Minibinder design against a Bradyrhizobium DNA methyltransferase

The target is a DNA methyltransferase from Bradyrhizobium, possibly a single domain of it.

Target sequence: MRSWPFDPLRMFGYDVVVIDPPTPFDTYSTSGQTKSGGGHYDTMPWEELAKMPFGQLARGNAVVLLWACPPTLHRSFWLLEQMGAKYKSELIWRKVTKNGKPRRGTGYRNAGYHESVLLGVFGDERQTHEQFRSMFDGIVREHSRKPDEFYEMVAACTPYAFRCDLFSRETRPGFDGWGSEHGKLDNPSVALVPEIEPGPAPLPLFFNGGNHV

Starting binder: SLIERIIKLLREFFKEEGFSPEAAERILDAFEELYKSGKFSKAQLESIYRQLKHYQKTGNAEGILYLLLYFARNSRKDNSEVIEAIEKRLAESR

Predicted structure:
Amino acid sequence: MRSWPFDPLRMFGYDVVVIDPPTPFDTYSTSGQTKSGGGHYDTMPWEELAKMPFGQLARGNAVVLLWACPPTLHRSFWLLEQMGAKYKSELIWRKVTKNGKPRRGTGYRNAGYHESVLLGVFGDERQTHEQFRSMFDGIVREHSRKPDEFYEMVAACTPYAFRCDLFSRETRPGFDGWGSEHGKLDNPSVALVPEIEPGPAPLPLFFNGGNHV
Amino acid sequence: SLIERIIKLLREFFKEEGFSPEAAERILDAFEELYKSGKFSKAQLESIYRQLKHYQKTGNAEGILYLLLYFARNSRKDNSEVIEAIEKRLAESR
Repeated sequence: MRSWPFDPLRMFGYDVVVIDPPTPFDTYSTSGQTKSGGGHYDTMPWEELAKMPFGQLARGNAVVLLWACPPTLHRSFWLLEQMGAKYKSELIWRKVTKNGKPRRGTGYRNAGYHESVLLGVFGDERQTHEQFRSMFDGIVREHSRKPDEFYEMVAACTPYAFRCDLFSRETRPGFDGWGSEHGKLDNPSVALVPEIEPGPAPLPLFFNGGNHV
Repeated sequence: SLIERIIKLLREFFKEEGFSPEAAERILDAFEELYKSGKFSKAQLESIYRQLKHYQKTGNAEGILYLLLYFARNSRKDNSEVIEAIEKRLAESR
């Protein structure tokens, strides 16, 4: 029997939806596509991602934060459109070392110093309680791990939001995680955050001159 | 009105996907119950509408079936038969 794909998350339960999709290798041109060994690892074709009902996560209007790699940015815009979100802006993760120096990453065509997050909305335009920074420094840690600084910024900017983190590999404070690899980066002794009790009536994501709106 | 548009699109979905008139009516009753009880915000109703429009463009019924389960499961009525039928359709789809 088929369940809702995001179980045990709540349908219509979230104000902030972070998505880090396991997309296929962008460079699977004729040679890489056919037999590189990457085609069967824990990735999901873009067309399959586009079928997922991401919009059903939105409690009302919601902010979408879609991680995107520079080489496949055009596919990420397409995915955002396919899920029914409206693109609003881009946030830039500037990669740094623990000492704050620029961290040179790897890249096929250039040295990768950043990754992007596409900021979109489900429904009407929303402004967070505090604005996200359009660029933020985040320490590069384990391979493919997204920076703690991003999740800290998102939580700090949305203090009253219900938040989920899709295709997550670890539990982030204040986020309900989901994904086939969820928890693999966690210490096994770390319990999932208990179900967040409904807060007071949610503040609008768009600030109207007071926290009562 | 937005509600009338949603109901119209739901009826079109039921026809296209071969739901019985009895099942379709039970699901519509569940949706109207939830709407009238204030379960859905304006933004949620707009989301439901957009997902139904997306179905019309793509033919992908799976997302809509999850919405129908939500309606039937959150209704005060016993919709066990309809829920089981929807779950069967989901098990057969991709």

Every structure here, and every gain, loss or tie in binding, is computed rather than measured.

Round 1. With binder His54 to Phe, predicted binding is greatly improved, and the variant replaces the starting design as the reference. On helix 3, His54 only grazes target Gln82, whereas Phe54 rests against target Met83 and Gly84, a patch that probably favors a nonpolar ring. Binder Gln44 and Ser47 also gain hydrogen bonds to the target backbone, while binder Gln51 loses its bond to target Gln56.

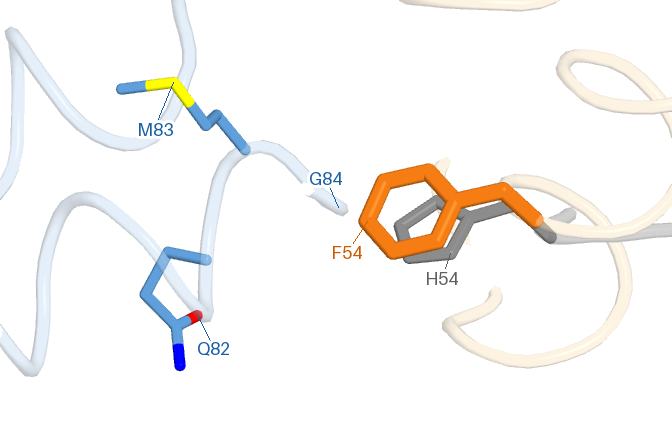
His54 to Phe beside target Gln82, Met83 and Gly84, with the old side chain gray, the new one orange and target residues blue. Each close-up shows one of several predicted models, with close polar atoms joined by dashes; the description keeps to bonds found in a majority of the models.

Round 2. Mutating binder Gln44 to Ser sharply reduces predicted affinity, so the reference stands. Gln44, on helix 3, hydrogen-bonds to the backbone of target Phe12 and lies against target Arg59, with which it shares a backbone-to-backbone bond. Serine hardly reaches either residue and is probably too short to tie these two loops to the binder.

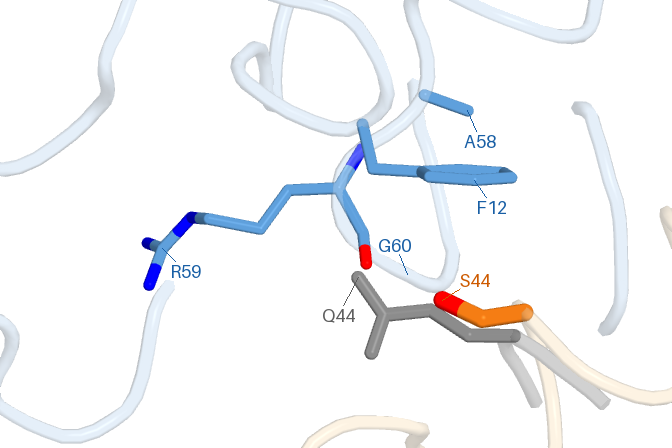
Gln44 to Ser, with target Phe12, Ala58, Arg59 and Gly60.

Round 3. After binder Ser47 to His and Tyr55 to Trp, both on helix 3, the modelled interface is plausibly much less stable, and neither is kept. Ser47 touches target Phe12 and hydrogen-bonds to the backbone of target Ala58. His47 stays against Phe12 but bonds to target Gln56 instead, while Trp55 gives up the tyrosine's faint contacts. The binder moves and its Gln44 loses both original bonds. Either mutation could be responsible.

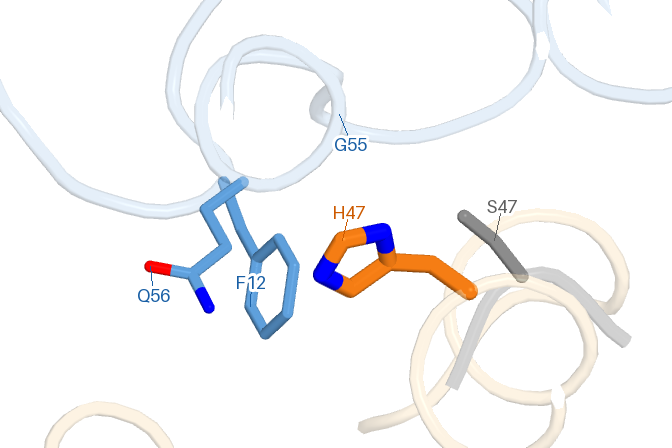
Ser47 to His, with target Phe12, Gly55 and Gln56.

Round 4. For binder Phe54 to Ile, the prediction is much weaker binding than the reference, and Phe stays. Isoleucine loses the contacts with target Met83 and Gly84, and the binder settles differently, again without Gln44's original bonds. Hydrophobicity alone seems insufficient here; the reach and flat face of the ring probably matter.

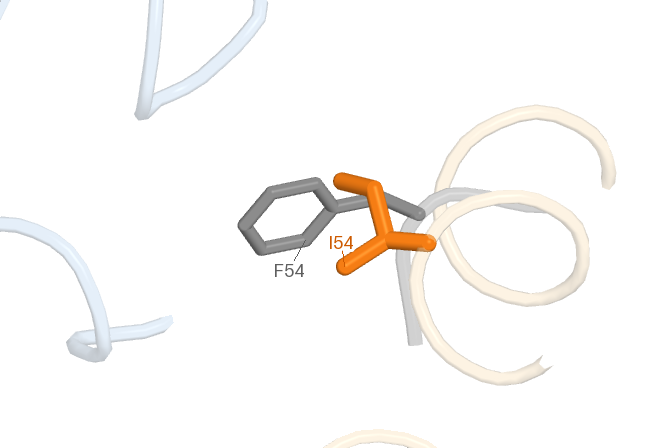
Phe54 to Ile, with no target residue near enough to be drawn.

Round 5. With binder Arg50 to Asn and Arg73 to His, predicted binding strength seems lower than for the reference, and both are dropped. Arg50, on helix 3, hydrogen-bonds to the backbone of target Gly60 and leans on target Gly123; the shorter asparagine does neither. On helix 4, His73 still touches target Met1 but lacks the arginine's bond to the backbone of target Arg2. The binder also shifts, and the cost cannot be divided between the mutations.

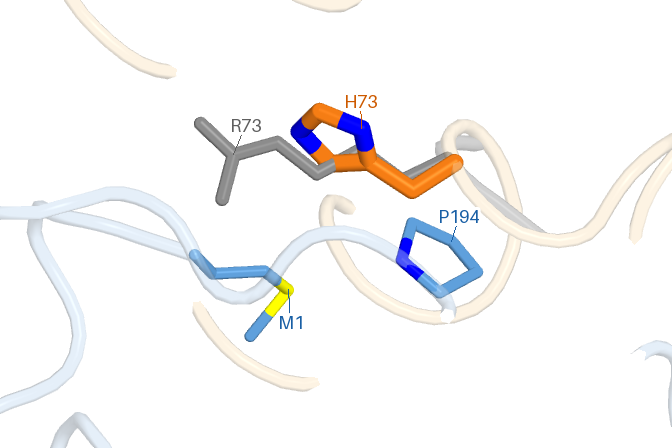
Arg73 to His, with target Met1 and Pro194.

Round 6. For binder Ser47 to Gln, the interface is expected to bind far worse, so Ser remains. Glutamine touches target Ala58 but loses both the hydrogen bond to it and the contact with target Phe12. Binder Arg50 also loses its bond to target Gly60. This lone mutation suggests that the site needs a small side chain, and that polarity is not enough.

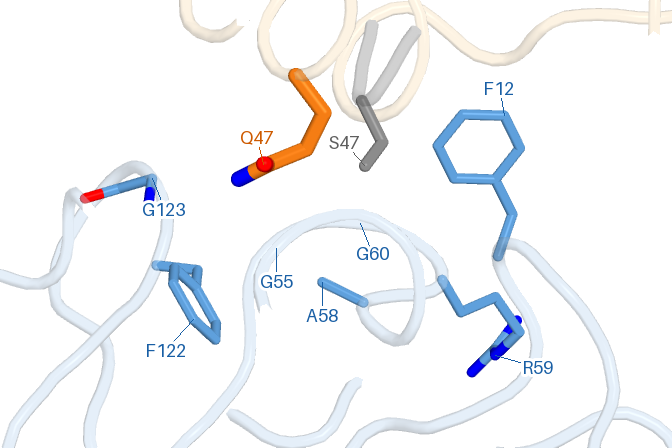
Ser47 to Gln among target Phe12, Ala58, Arg59 and Gly60.

Round 7. With binder Ser47 to Tyr and Glu62 to Gln, predicted binding is severely impaired, and the reference is retained. Like histidine, Tyr47 trades the bond to target Ala58 for one to target Gln56, and the binder is displaced. On helix 4, neutral Gln62 forfeits the salt bridge to target Arg2. Crowding at position 47 fits the earlier rounds, though the lost charge may contribute.

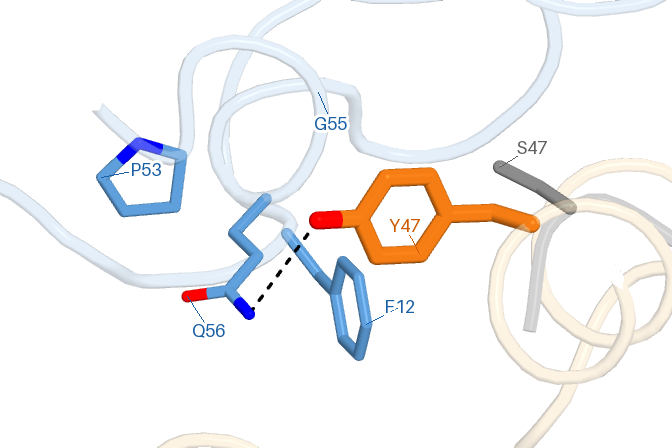
Ser47 to Tyr, with target Phe12, Pro53, Gly55 and Gln56.

Round 8. Binder Ala43 to Gly and Leu67 to Ile together enhance predicted affinity, and this variant becomes the reference. Position 43, on helix 3, only brushes target Arg59 and Gly60 in either form. Ile67, on helix 4, meets target Phe12 and Gln56 just as leucine does. Binder Tyr66 gains contact with target Ser3, while binder Arg73 lets go of target Met1 and Arg2. These contacts do not explain the gain, and neither mutation can be credited alone.

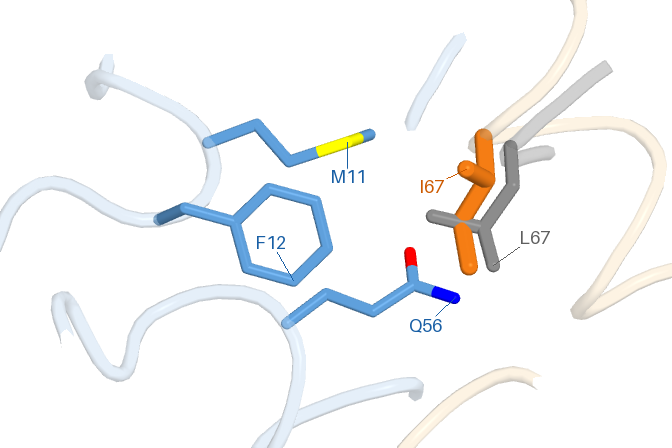
Leu67 to Ile, with target Met11, Phe12 and Gln56.

Round 9. After binder Leu90 to Ile, the modelled interface is plausibly as stable as before, and Leu stays. On helix 5, Leu90 lies against target Arg2 and bonds to it through the binder backbone. Isoleucine holds no lasting contact, which suggests that this interaction contributes little.

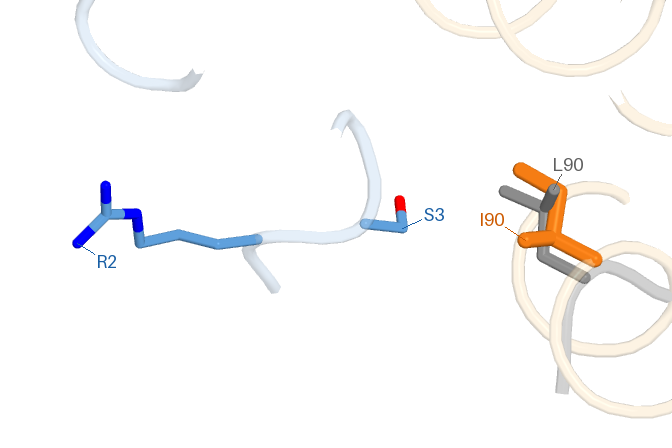
Leu90 to Ile, with target Arg2 and Ser3.

Round 10. For binder Gly63 to Ala and Tyr70 to Phe, both on helix 4, the prediction is essentially unchanged from the reference, and neither is adopted. Ala63 preserves the bond from the binder backbone to target Gln56, which needs no side chain. Phe70 still meets target Met11, so the tyrosine hydroxyl appears dispensable.

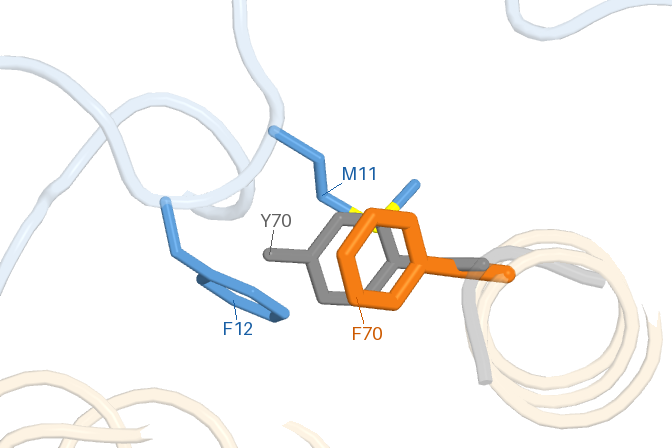
Tyr70 to Phe, with target Met11 and Phe12.

Round 11. With binder Gln51 to Glu, predicted binding strength seems level with the reference, which stands. Both side chains reach from helix 3 to target Phe12, Gly55 and Gln56. Their similar shape probably counts for more than their difference in charge.

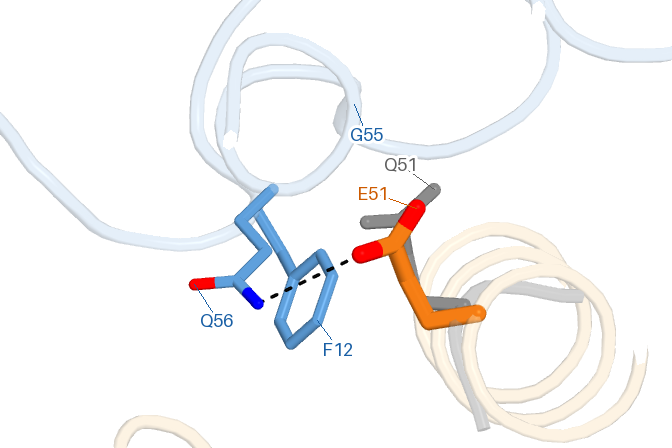
Gln51 to Glu, with target Phe12, Gly55 and Gln56.

Round 12. Combining binder Gln51 to Glu with Tyr70 to Phe gives an interface expected to bind no differently, and the pair is set aside. Glu51 keeps target Phe12 and Gly55 but loses target Gln56, which binder Tyr55 now touches. Phe70 remains against target Met11, consistent with the ring supplying that contact.

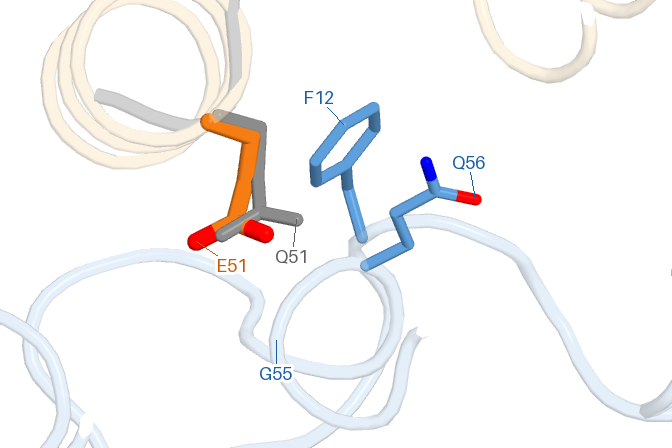
Gln51 to Glu in the double variant, with target Phe12, Gly55 and Gln56.

Round 13. With binder Leu45 to Lys, predicted binding is unchanged, and Leu is retained. Although position 45 sits on helix 3 next to binder Gln44, neither side chain engages the target consistently, which probably explains why the added charge is tolerated.

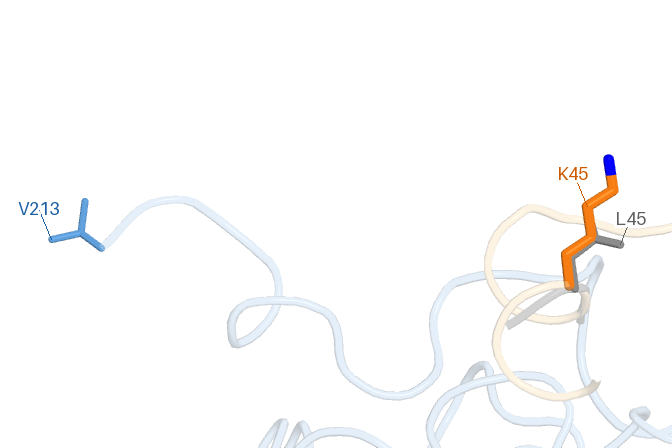
Leu45 to Lys, with target Val213.

Round 14. Binder Glu16 to Gln and Arg73 to Lys are together neutral for predicted affinity and are not carried forward. Position 16, on helix 1, has no persistent target contact in either form. Arg73 now only skims target Ser3 and Asp7, and lysine skims Ser3, so there seems little to lose.

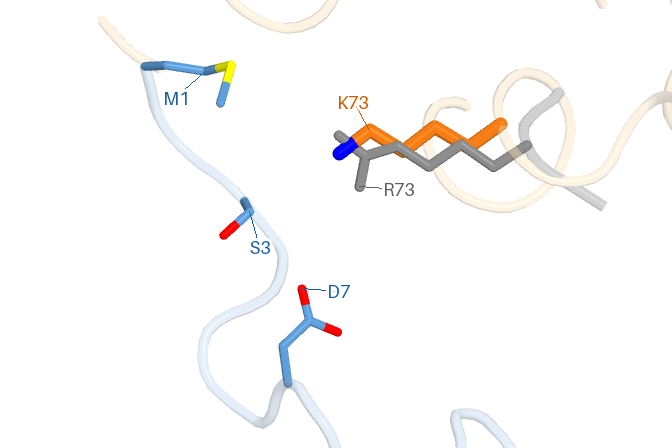
Arg73 to Lys, with target Met1, Ser3 and Asp7.

Round 15. After binder Ser47 to Phe and Phe54 to Tyr, the modelled interface is plausibly far less stable, and both are discarded. Phe47 touches target Phe12, Ala58, Gly60 and Phe122, but its side chain cannot make serine's hydrogen bond. Tyr54 leaves target Met83 and Gly84 and only grazes target Glu81 and Gln82. Binder Gln44 and Arg50 lose their bonds to the target backbone. Bulk at 47, the hydroxyl at 54, or both could be the cause.

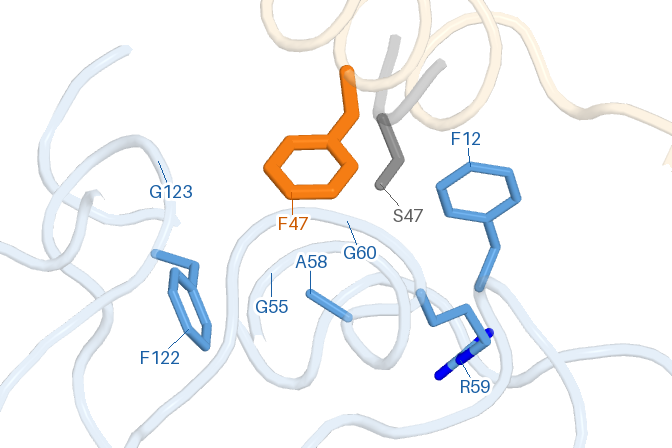
Ser47 to Phe among target Phe12, Ala58, Gly60 and Phe122.

Round 16. For binder Gln51 to Glu with Arg73 to Lys, the prediction is about equal to the reference, which is kept. Glu51 maintains the contacts with target Phe12, Gly55 and Gln56, while Lys73 falls out of contact. Both positions again appear to accept a side chain of similar shape.

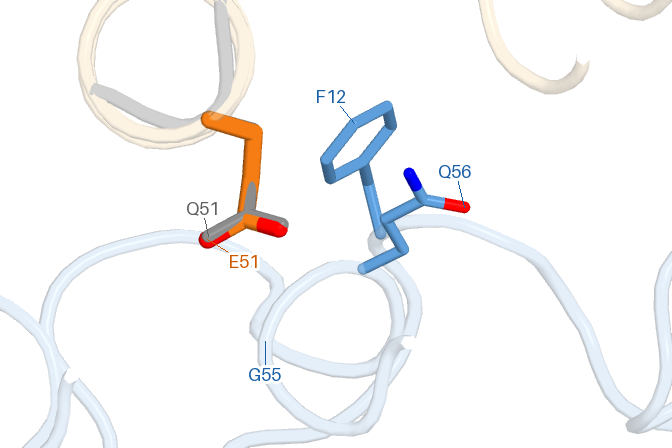
Gln51 to Glu in this variant, with target Phe12, Gly55 and Gln56.

Round 17. With binder Arg50 to Leu, predicted binding strength seems lower than for the reference, so Arg stays. Leucine loses the hydrogen bond to target Gly60 and scarcely reaches target Gly123, and binder Gln44 loses its backbone bond to target Arg59. Taken with the asparagine variant, this suggests that position 50 needs both length and a hydrogen-bond donor.

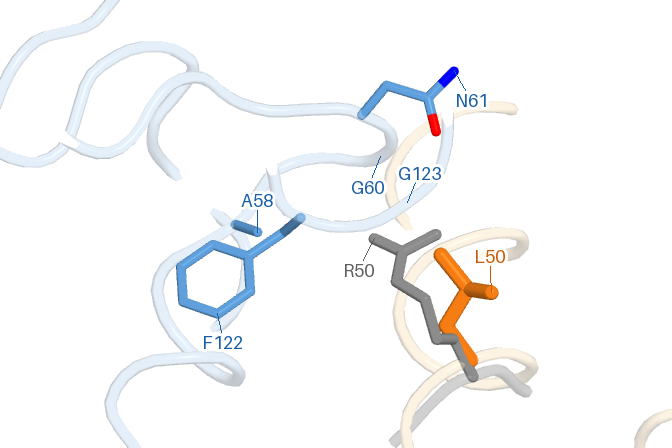
Arg50 to Leu, with target Ala58, Gly60, Asn61, Phe122 and Gly123.

The best design is the reference from round 8, carrying His54 to Phe, Ala43 to Gly and Leu67 to Ile. It is predicted to bind far better than the starting design, with a confidently modelled interface.

Final binder: SLIERIIKLLREFFKEEGFSPEAAERILDAFEELYKSGKFSKGQLESIYRQLKFYQKTGNAEGILYILLYFARNSRKDNSEVIEAIEKRLAESR

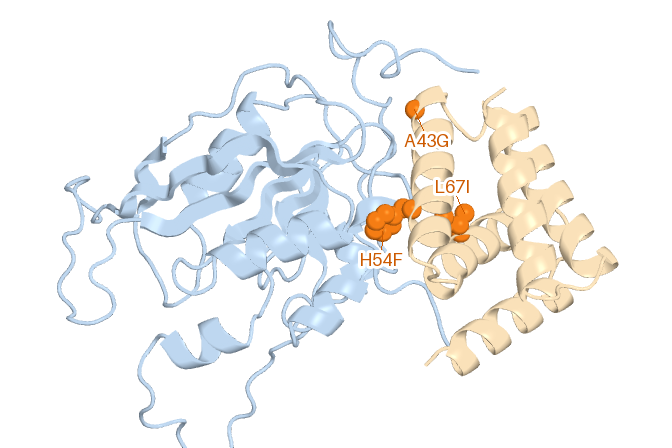
The whole final complex, with the target pale blue, the binder pale orange and side chains that differ from the start as orange spheres.

The predictions favor a binder whose helix 3 hydrogen-bonds to the backbone of the target's loops. That means Gln44 reaching target Phe12 and Arg59, a small Ser47 at target Ala58, and a long donor, Arg50, at target Gly60. They also favor a nonpolar ring, Phe54, against target Met83 and Gly84. Binder Ile48, Gln51 and Ile67 gather around target Phe12, and Gly43 with Ile67 is supported only as a pair.

On helix 4, binder Glu62 pairs with target Arg2, Tyr66 covers target Arg2 through Pro5 as well as Pro53, and a ring at position 70 meets target Met11. The individual worth of Glu62 and Tyr66 is not established. Binder positions 16, 45, 51, 63, 70, 73 and 90 tolerate some change with little predicted effect. The predictions argue against shortening 44 or 50, replacing the ring at 54, or enlarging 47, even when the larger residue touches more of the target.